Biochemist: What surface of the target does the binder cover?

Structural biologist: A largely helical, greasy face with polar edges, on a DUF3077 domain-containing protein from Pseudomonadaceae. An 83-residue minibinder lays its second, third and fourth helices across it. All structures and outcomes here are computed; none is measured.

Biochemist: The target sequence is MTGLDSDCKEALRYAIRNCPARTTGQLAAIDYAERAIRHGLNALSPLEQKTLALELGFWLTHYQRIQECSAPGPADVETAQTPALSPTSKID

The starting binder is SMRRMVERIGEIYAEKVKKVSPKDFHAVADIYSEFPAAVRRATKTEAERREGLLIASEVMIDILDRIFPGFLERLFRHHFGPQ

In silico complex, binder last:
Amino acid sequence: MTGLDSDCKEALRYAIRNCPARTTGQLAAIDYAERAIRHGLNALSPLEQKTLALELGFWLTHYQRIQECSAPGPADVETAQTPALSPTSKID
Amino acid sequence: SMRRMVERIGEIYAEKVKKVSPKDFHAVADIYSEFPAAVRRATKTEAERREGLLIASEVMIDILDRIFPGFLERLFRHHFGPQ
């Protein structure tokens, strides 16, 4: 089992904590991230790794774009389109 | 079939994604963010929606691997790789 370094794990924990999990893909990606933290990336299949990258990476990209364009904290994101990464009206 | 339907929707978004730079994670993410909503609108039951949204992730992965090889590895490294 290959361990992730501390910075990588913290980034994954941040995504797990903050992603709204509005789609089936986001829910799956959170599970994969939890397994990766616990057991390393080698515990994930290539498809699972790509799903993690897609779903959590795109969500974080939106989050970071807001920080790059404005000084305010991400906790008060005007984009209330957390649904923009997960446009589910509620539960699927 | 559900997969065929999701693939048809995915090709529409693939044409949009091709037009942006693969180095522009924000532009690609913005286009992708609309895909789940389109799949949701095309499905009727919760079970179909759940299946369709999971297939959508797989379809977008397949599309990105085809049009922008290495994109997902770069995206992962950008957010979760060694700092």
């Amino acid at each position: 089992m290959t361990g992730l370094d501390s910075d990588c794990k913290e980034a994954l924990r941040y995504a797990i904590r903050n992603c709204p999990a509005r789609t089936t893909g986001q829910l799956a990606a959170i599970d994969y991230a939890e397994r990766a933290i616990r057991h390393g990336l080698n515990a994930l299949s290539p498809l699972e790794q790509k799903t993690l990258a897609l779903e959590l990476g795109f969500w974080l990209t939106h989050y970071q774009r807001i920080q790059e364009c404005s000084a305010p904290g991400p906790a008060d994101v005007e984009t209330a389109q957390t649904p923009a990464l997960s446009p589910t009206s509620k539960i699927d | 079939s559900m997969r065929r339907m999701v693939e048809r929707i995915g090709e529409i978004y693939a044409e949009k994604v091709k037009k942006v730079s693969p180095k522009d994670f924000h532009a690609v993410a913005d286009i992708y963010s609309e895909f789940p909503a389109a799949v949701r609108r095309a499905t009727k039951t919760e079970a179909e929606r759940r299946e369709g949204l999971l297939i959508a992730s797989e379809v977008m992965i397949d599309i990105l691997d085809r049009i922008f090889p290495g994109f997902l590895e770069r995206l992962f490294r950008h957010h979760f790789g060694p700092q």

Each step mutates the incumbent, the best binder so far. Binder Phe71, in helix 4, rests on target Phe58. Does Phe71→Ile leave the target bound more firmly?

Structural biologist: No, far less firmly in the prediction, and no reliable complex emerges. A short, branched side chain probably cannot replace the ring against Phe58.

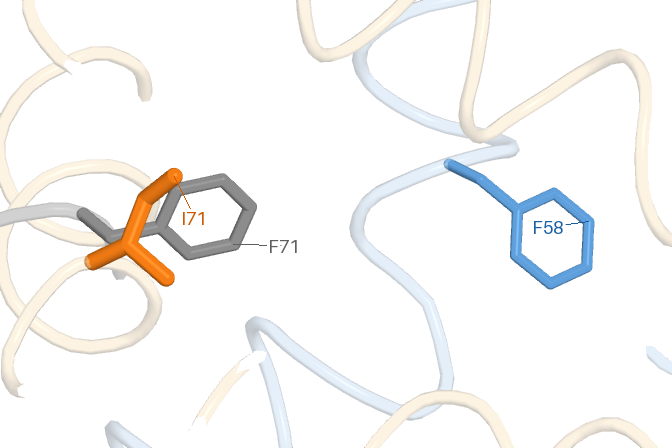
Phe71→Ile beside target Phe58, with the old side chain gray, the new one orange and target residues blue. In every panel, a dashed line is a polar contact in that particular model; the discussion ignores those that don't recur across predictions.

Biochemist: Binder Phe25, in helix 2, grazes target Thr61. Is Phe25→Gln deleterious?

Structural biologist: Yes, it is predicted to be. Glutamine grazes target Phe58 instead, and binder Leu64 loses its hold on that ring. Despite new contacts elsewhere, the packing around Phe58 may suffer.

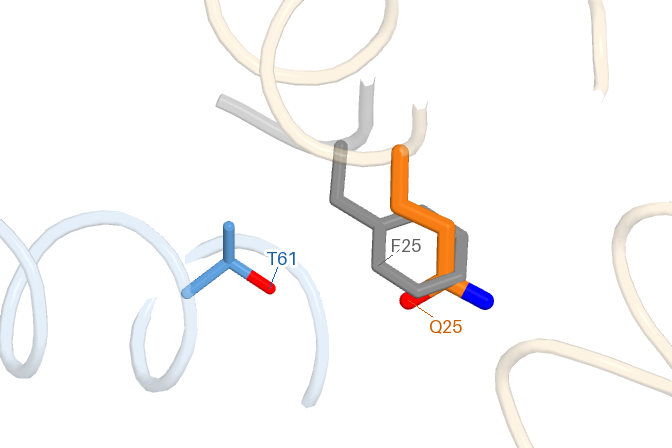
Phe25→Gln with target Thr61.

Biochemist: Binder Ala29 touches target Phe58 and Thr61, and Arg40 skims target Arg22, Thr23 and Asp92. Binder Leu75 covers target Gly57 and Phe58, while His79 hydrogen-bonds to target Thr61 and the Gly57 backbone. Does binding rise after Ala29→Lys + Arg40→Glu + Leu75→Met + His79→Asp?

Structural biologist: No, predicted binding falls sharply, leaving no trustworthy arrangement. Charges at the closely packed positions 29 and 79 are plausible culprits, but no mutation is isolated.

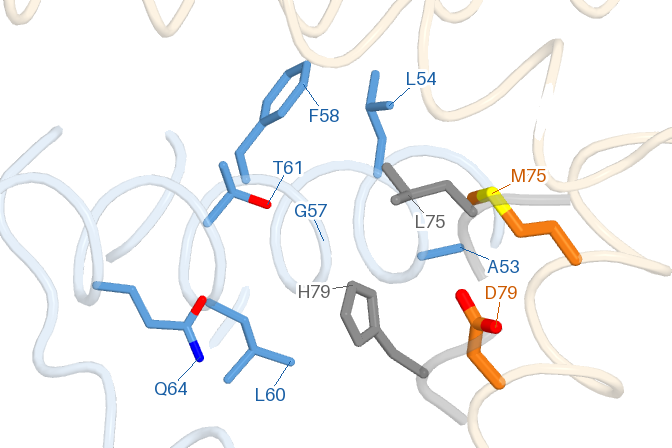
His79→Asp and Leu75→Met near target Gly57, Phe58, Leu60 and Thr61.

Biochemist: Binder Phe76, in helix 4, sits against target Leu41, Leu52 and Ala53. I'm curious whether Phe76→Trp gives a firmer hold.

Structural biologist: No, the modelled hold is about as firm. Tryptophan also reaches target Leu4 and Leu12, but binder Phe80 loses target Ala15 and Leu52, so gains and losses may cancel. Phenylalanine stays.

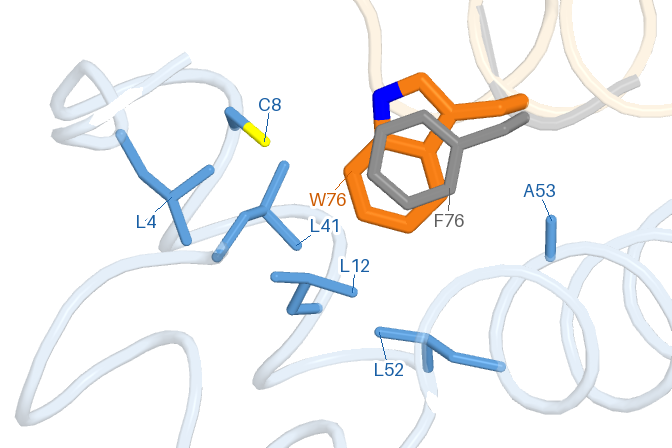
Phe76→Trp among target Leu4, Leu12, Leu41, Leu52 and Ala53.

Biochemist: Binder Leu53, in helix 3, brushes target Thr24 and Asp92. Does Leu53→Val harm binding?

Structural biologist: No, it is predicted to be neutral. Valine brushes target Thr23, apparently trading one marginal contact for another, and is not kept.

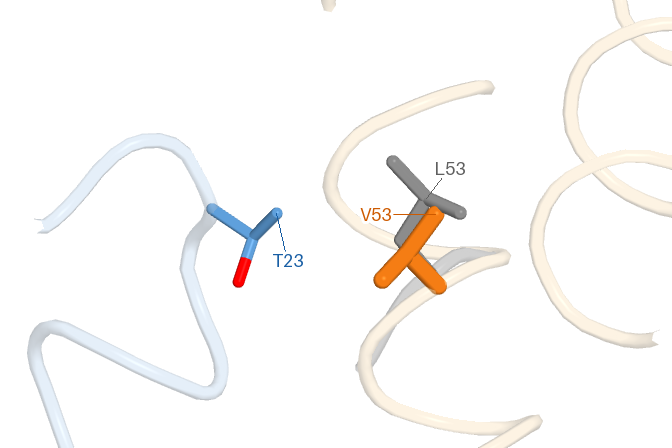
Leu53→Val near target Thr23, with the old binder laid onto the new pose.

Biochemist: Binder Leu64, also in helix 3, leans on target Phe58. Determine whether binding rises after Leu64→Lys.

Structural biologist: No, computed binding drops steeply, with no dependable docking. Burying a charge in this hydrophobic cluster is probably costly.

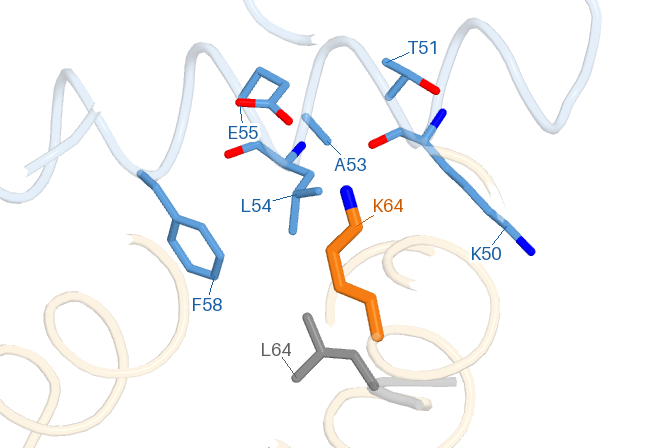
Leu64→Lys near target Leu54 and Phe58, with the variant laid onto the earlier design's pose.

Biochemist: Back to binder Phe76, on target Leu41, Leu52 and Ala53. Is the target held more firmly with Phe76→Gln?

Structural biologist: No, much less firmly, by prediction, and the placement is uncertain. Since tryptophan is tolerated, this patch seems to need a large, nonpolar surface.

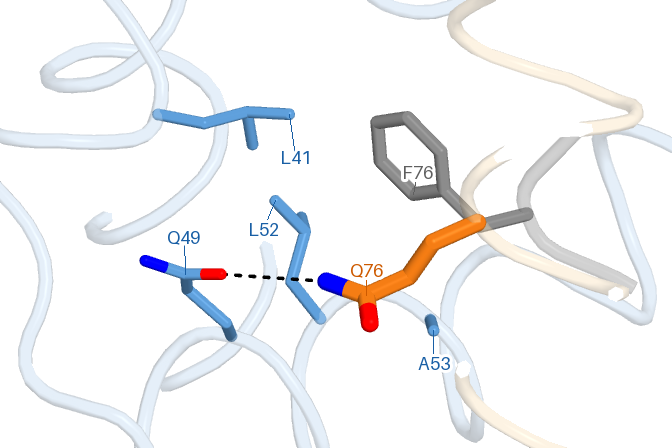
Phe76→Gln with target Leu41, Gln49, Leu52 and Ala53.

Biochemist: Binder Glu46 has no lasting contact, binder Leu54 meets target Thr24, Asp65 pairs with target Lys50, and Leu75 covers target Gly57 and Phe58. Is Glu46→Asp + Leu54→Glu + Asp65→Arg + Leu75→Lys deleterious?

Structural biologist: Yes, severely so in the model, which finds no convincing complex. Two packing leucines become charged and a salt bridge becomes a potential repulsion; any of these could be responsible.

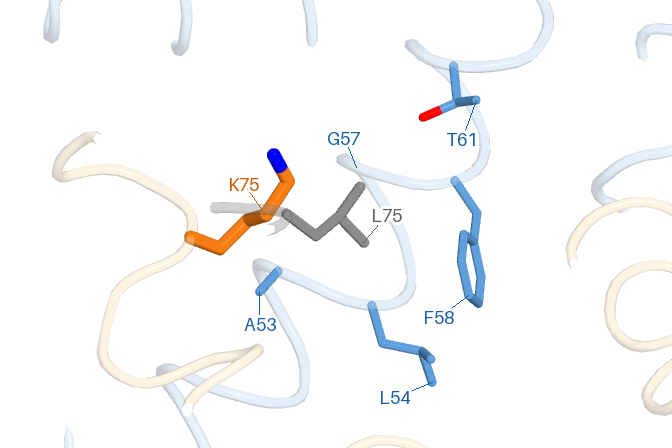
Leu75→Lys near target Gly57 and Phe58, with the variant laid onto the earlier design's pose.

Biochemist: Binder His26 touches target Thr61 and Arg65, Ser33 has no regular partner, Met60 touches target Leu54, and Phe76 lies on target Leu41, Leu52 and Ala53. Does binding rise after His26→Asn + Ser33→Ala + Met60→Phe + Phe76→Trp?

Structural biologist: Yes, predicted binding rises, making this the incumbent. Asn26 keeps target Arg65, Ala33 stays clear, Phe60 meets target Phe58, and Trp76 adds target Leu12. Binder Glu58 also gains target Leu47. Extra aromatic packing may help, but tryptophan alone is neutral, and no single mutation can take the credit.

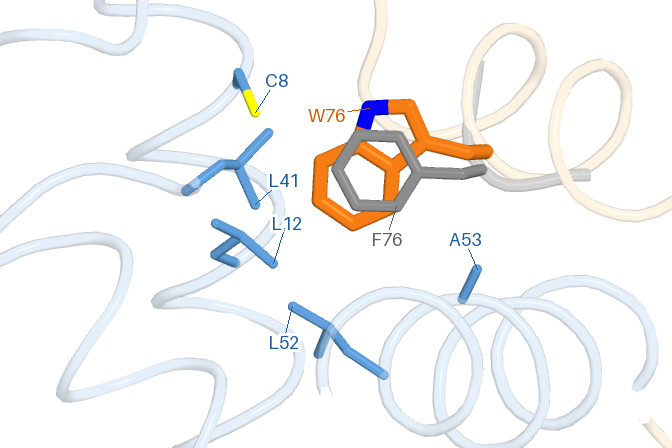
Phe76→Trp among target Cys8, Leu12, Leu41, Leu52 and Ala53.

Biochemist: Binder Phe71 still rests on target Phe58. Does Phe71→Thr make for a firmer grip?

Structural biologist: No, the predicted grip is far weaker. Threonine makes no stable contact with the target. Like isoleucine, it is probably too short to cover Phe58.

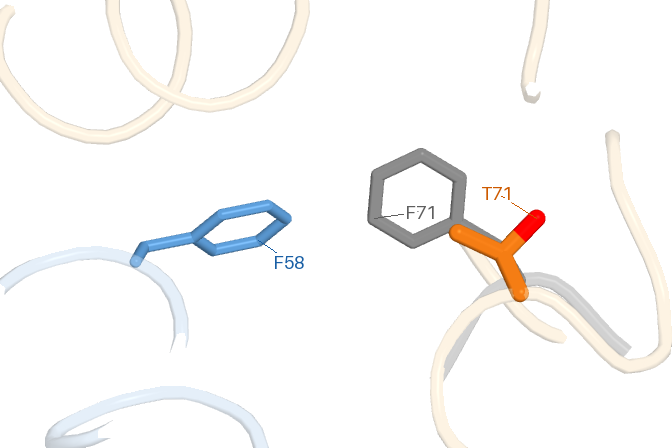
Phe71→Thr beside target Phe58.

Biochemist: Binder Pro36, in helix 2, makes no consistent target contact. Is Pro36→Ile deleterious?

Structural biologist: No, it is predicted to be advantageous, and it joins the incumbent. Isoleucine only grazes target Thr23, but binder Arg40 now hydrogen-bonds to the backbone of target Arg22, and binder Leu53 settles onto Thr23. Removing proline may regularize the helix and seat its neighbors against this target loop.

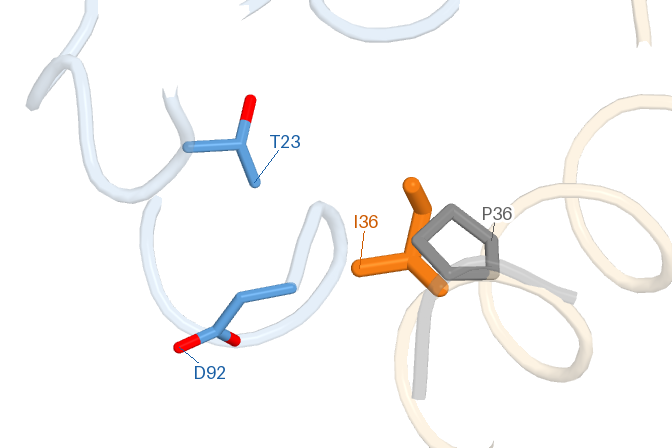
Pro36→Ile near target Thr23 and Asp92.

Biochemist: Binder Val28 touches target Phe58, Asp30 pairs with target Arg65, Trp76 lies on target Leu12, Leu41, Leu52 and Ala53, and Pro82, in the tail, has no fixed partner. Determine whether binding rises after Val28→Leu + Asp30→Tyr + Trp76→Ser + Pro82→Ile.

Structural biologist: No, modelled binding falls a long way. Leu28 and Tyr30 lose their partners, and Ser76 merely skims target Gln49 and Ala53, though Ile82 reaches target Leu41. Emptying the aromatic site would fit the glutamine result, but the other losses may count too.

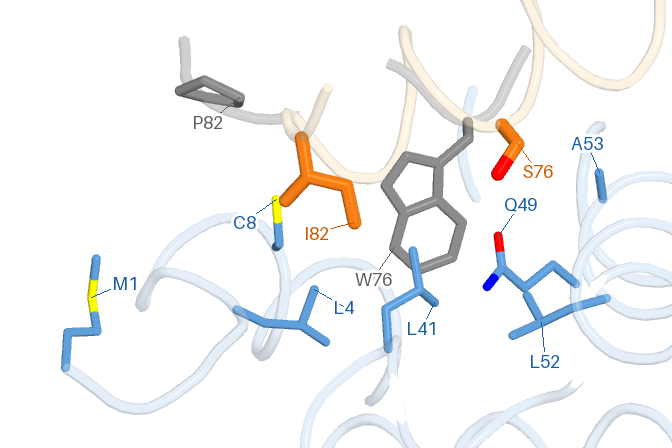
Trp76→Ser and Pro82→Ile near target Leu41, Gln49, Leu52 and Ala53.

Biochemist: Binder Leu64 now only brushes target Leu54 and Phe58. Would Leu64→Phe hold the target more firmly?

Structural biologist: No, far less firmly, with no credible complex predicted. Both lysine and phenylalanine fare badly, so the space probably demands leucine's size as well as its greasiness.

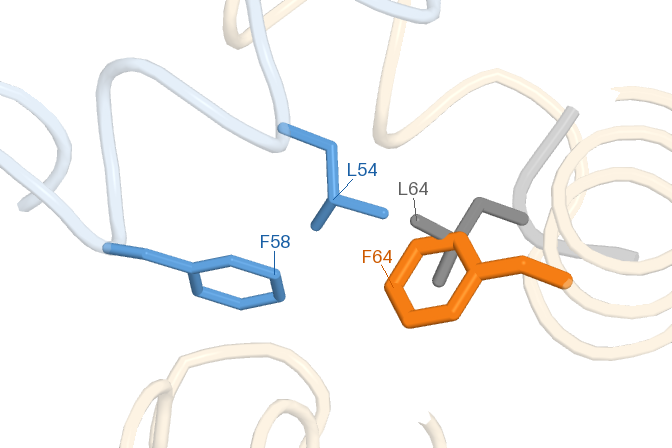
Leu64→Phe beside target Leu54 and Phe58.

Biochemist: Binder Asp65, in helix 3, forms a salt bridge with target Lys50. Is Asp65→Tyr harmful?

Structural biologist: Yes, the prediction is unfavorable. Tyrosine lies against Lys50, but the charge pair goes, as does binder Leu72's contact with that lysine. The ring seems a poor substitute for an acid.

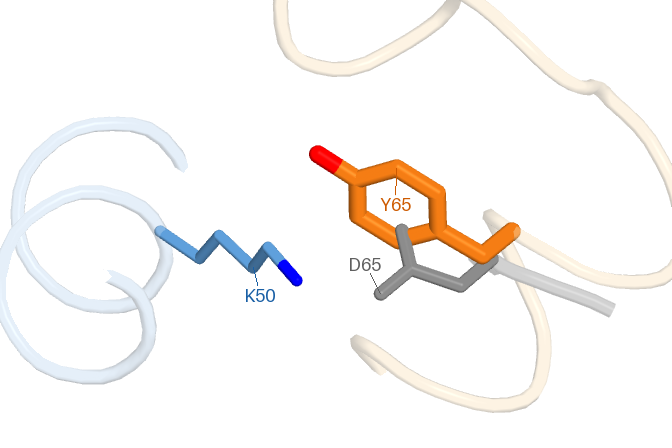
Asp65→Tyr with target Lys50.

Biochemist: Binder Ser57, in helix 3, hydrogen-bonds to target Glu55. Does binding rise after Ser57→Ile?

Structural biologist: No, predicted binding falls. Isoleucine meets target Thr51 but cannot make that hydrogen bond, and binder Arg40, Arg50 and Leu53 let go of the target's Arg22–Thr24 loop. The added bulk may pry that edge open.

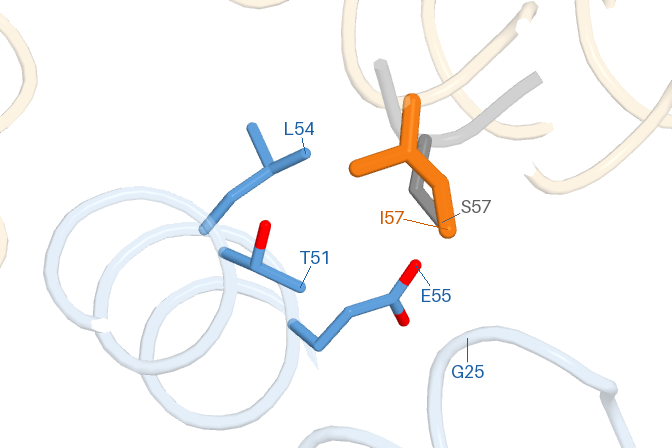
Ser57→Ile near target Gly25, Thr51, Leu54 and Glu55.

Biochemist: Binder Pro82 has no settled contact. I wonder whether Pro82→Leu firms up the complex.

Structural biologist: No, the computed complex is less firm. Leucine touches target Asp5, an unpromising partner for a greasy group, but the contacts don't really explain the drop.

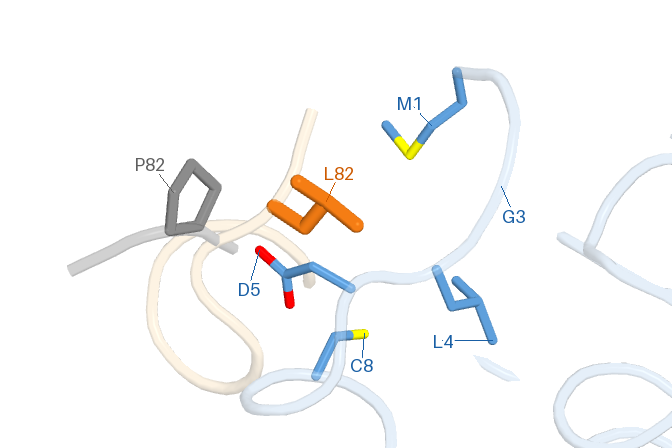
Pro82→Leu near target Met1, Leu4, Asp5 and Cys8.

Biochemist: Binder Ala37 has no regular contact, binder Leu54 meets target Thr24, Ser57 bonds to target Glu55, and Phe71 rests on target Phe58. Is Ala37→Glu + Leu54→Ile + Ser57→Thr + Phe71→Met deleterious?

Structural biologist: Yes, it is expected to weaken binding. Glu37 stays clear, Ile54 hardly reaches Thr24, and Met71 retains Phe58. Thr57 trades the Glu55 bond for target Thr51, and the same loop contacts vanish as with isoleucine. That suggests branching at 57 is unwelcome, though this step doesn't isolate it.

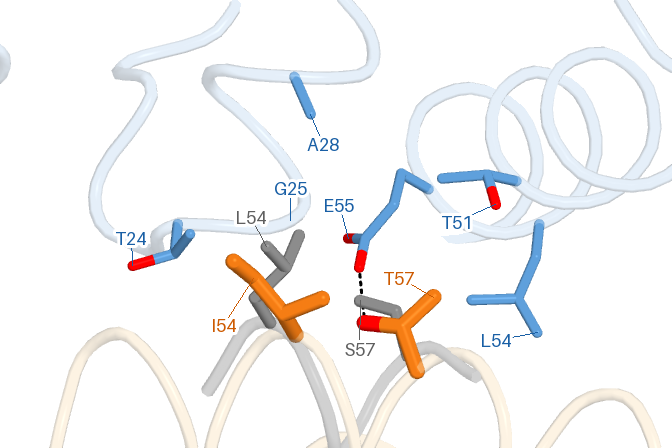
Ser57→Thr and Leu54→Ile near target Thr24, Thr51 and Glu55.

Biochemist: Binder Ile61, in helix 3, lies across target Lys50, Thr51 and Leu54. Determine whether binding rises after Ile61→Gln.

Structural biologist: No, predicted binding stays about flat. Glutamine keeps those contacts and hydrogen-bonds to Thr51, perhaps offsetting the cost of burying a polar group. Isoleucine stays.

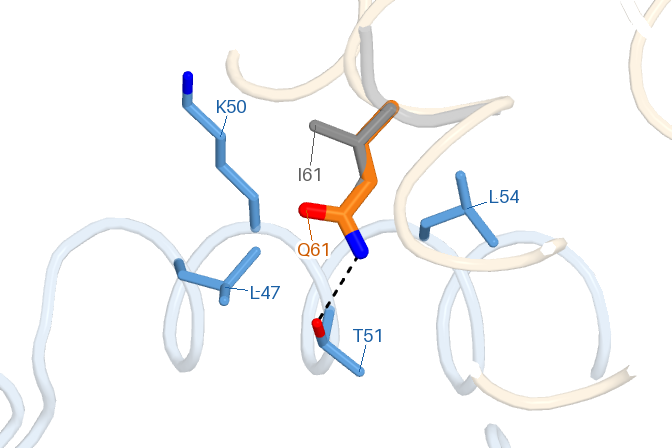
Ile61→Gln among target Leu47, Lys50, Thr51 and Leu54.

Biochemist: Which design comes out best?

Structural biologist: The one carrying His26→Asn + Ser33→Ala + Pro36→Ile + Met60→Phe + Phe76→Trp. It is predicted to bind far better than the start, with a confidently modelled interface.

Its sequence is SMRRMVERIGEIYAEKVKKVSPKDFNAVADIYAEFIAAVRRATKTEAERREGLLIASEVFIDILDRIFPGFLERLWRHHFGPQ

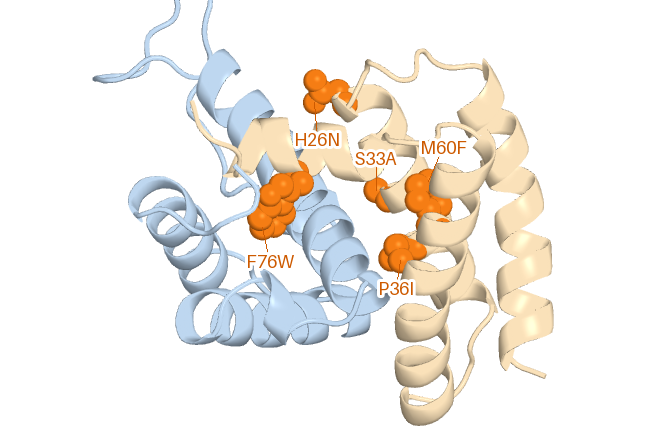
The whole final complex, with the target pale blue, the binder pale orange and side chains that differ from the start as orange spheres.

Biochemist: So what does this target want from a binder?

Structural biologist: The predictions favor a hydrophobic collar around target Phe58, built from binder Val28, Ala29, Tyr32, Phe60, Phe71 and Leu75, with leucine behind it at 64. They also favor a large aromatic at binder position 76, sharing the target's leucine-rich patch with Phe80.

Among polar contacts, the favored design pairs binder Asp65 with target Lys50, Asp30 with target Arg65, and the small Ser57 with target Glu55. Binder His79 bonds to target Gly57 and Thr61, and isoleucine in place of proline at 36 appears to help binder Arg40 and Leu53 engage the target loop. Binder positions 53 and 61 allow some latitude.

The changes to avoid, by prediction, are short branched side chains at binder position 71, charge or extra bulk at 64, small or polar residues at 76, branching at 57, and losing the acid at 65. Glutamine at 25 and leucine at 82 are also disfavored, even though the residues they replace hardly meet the target.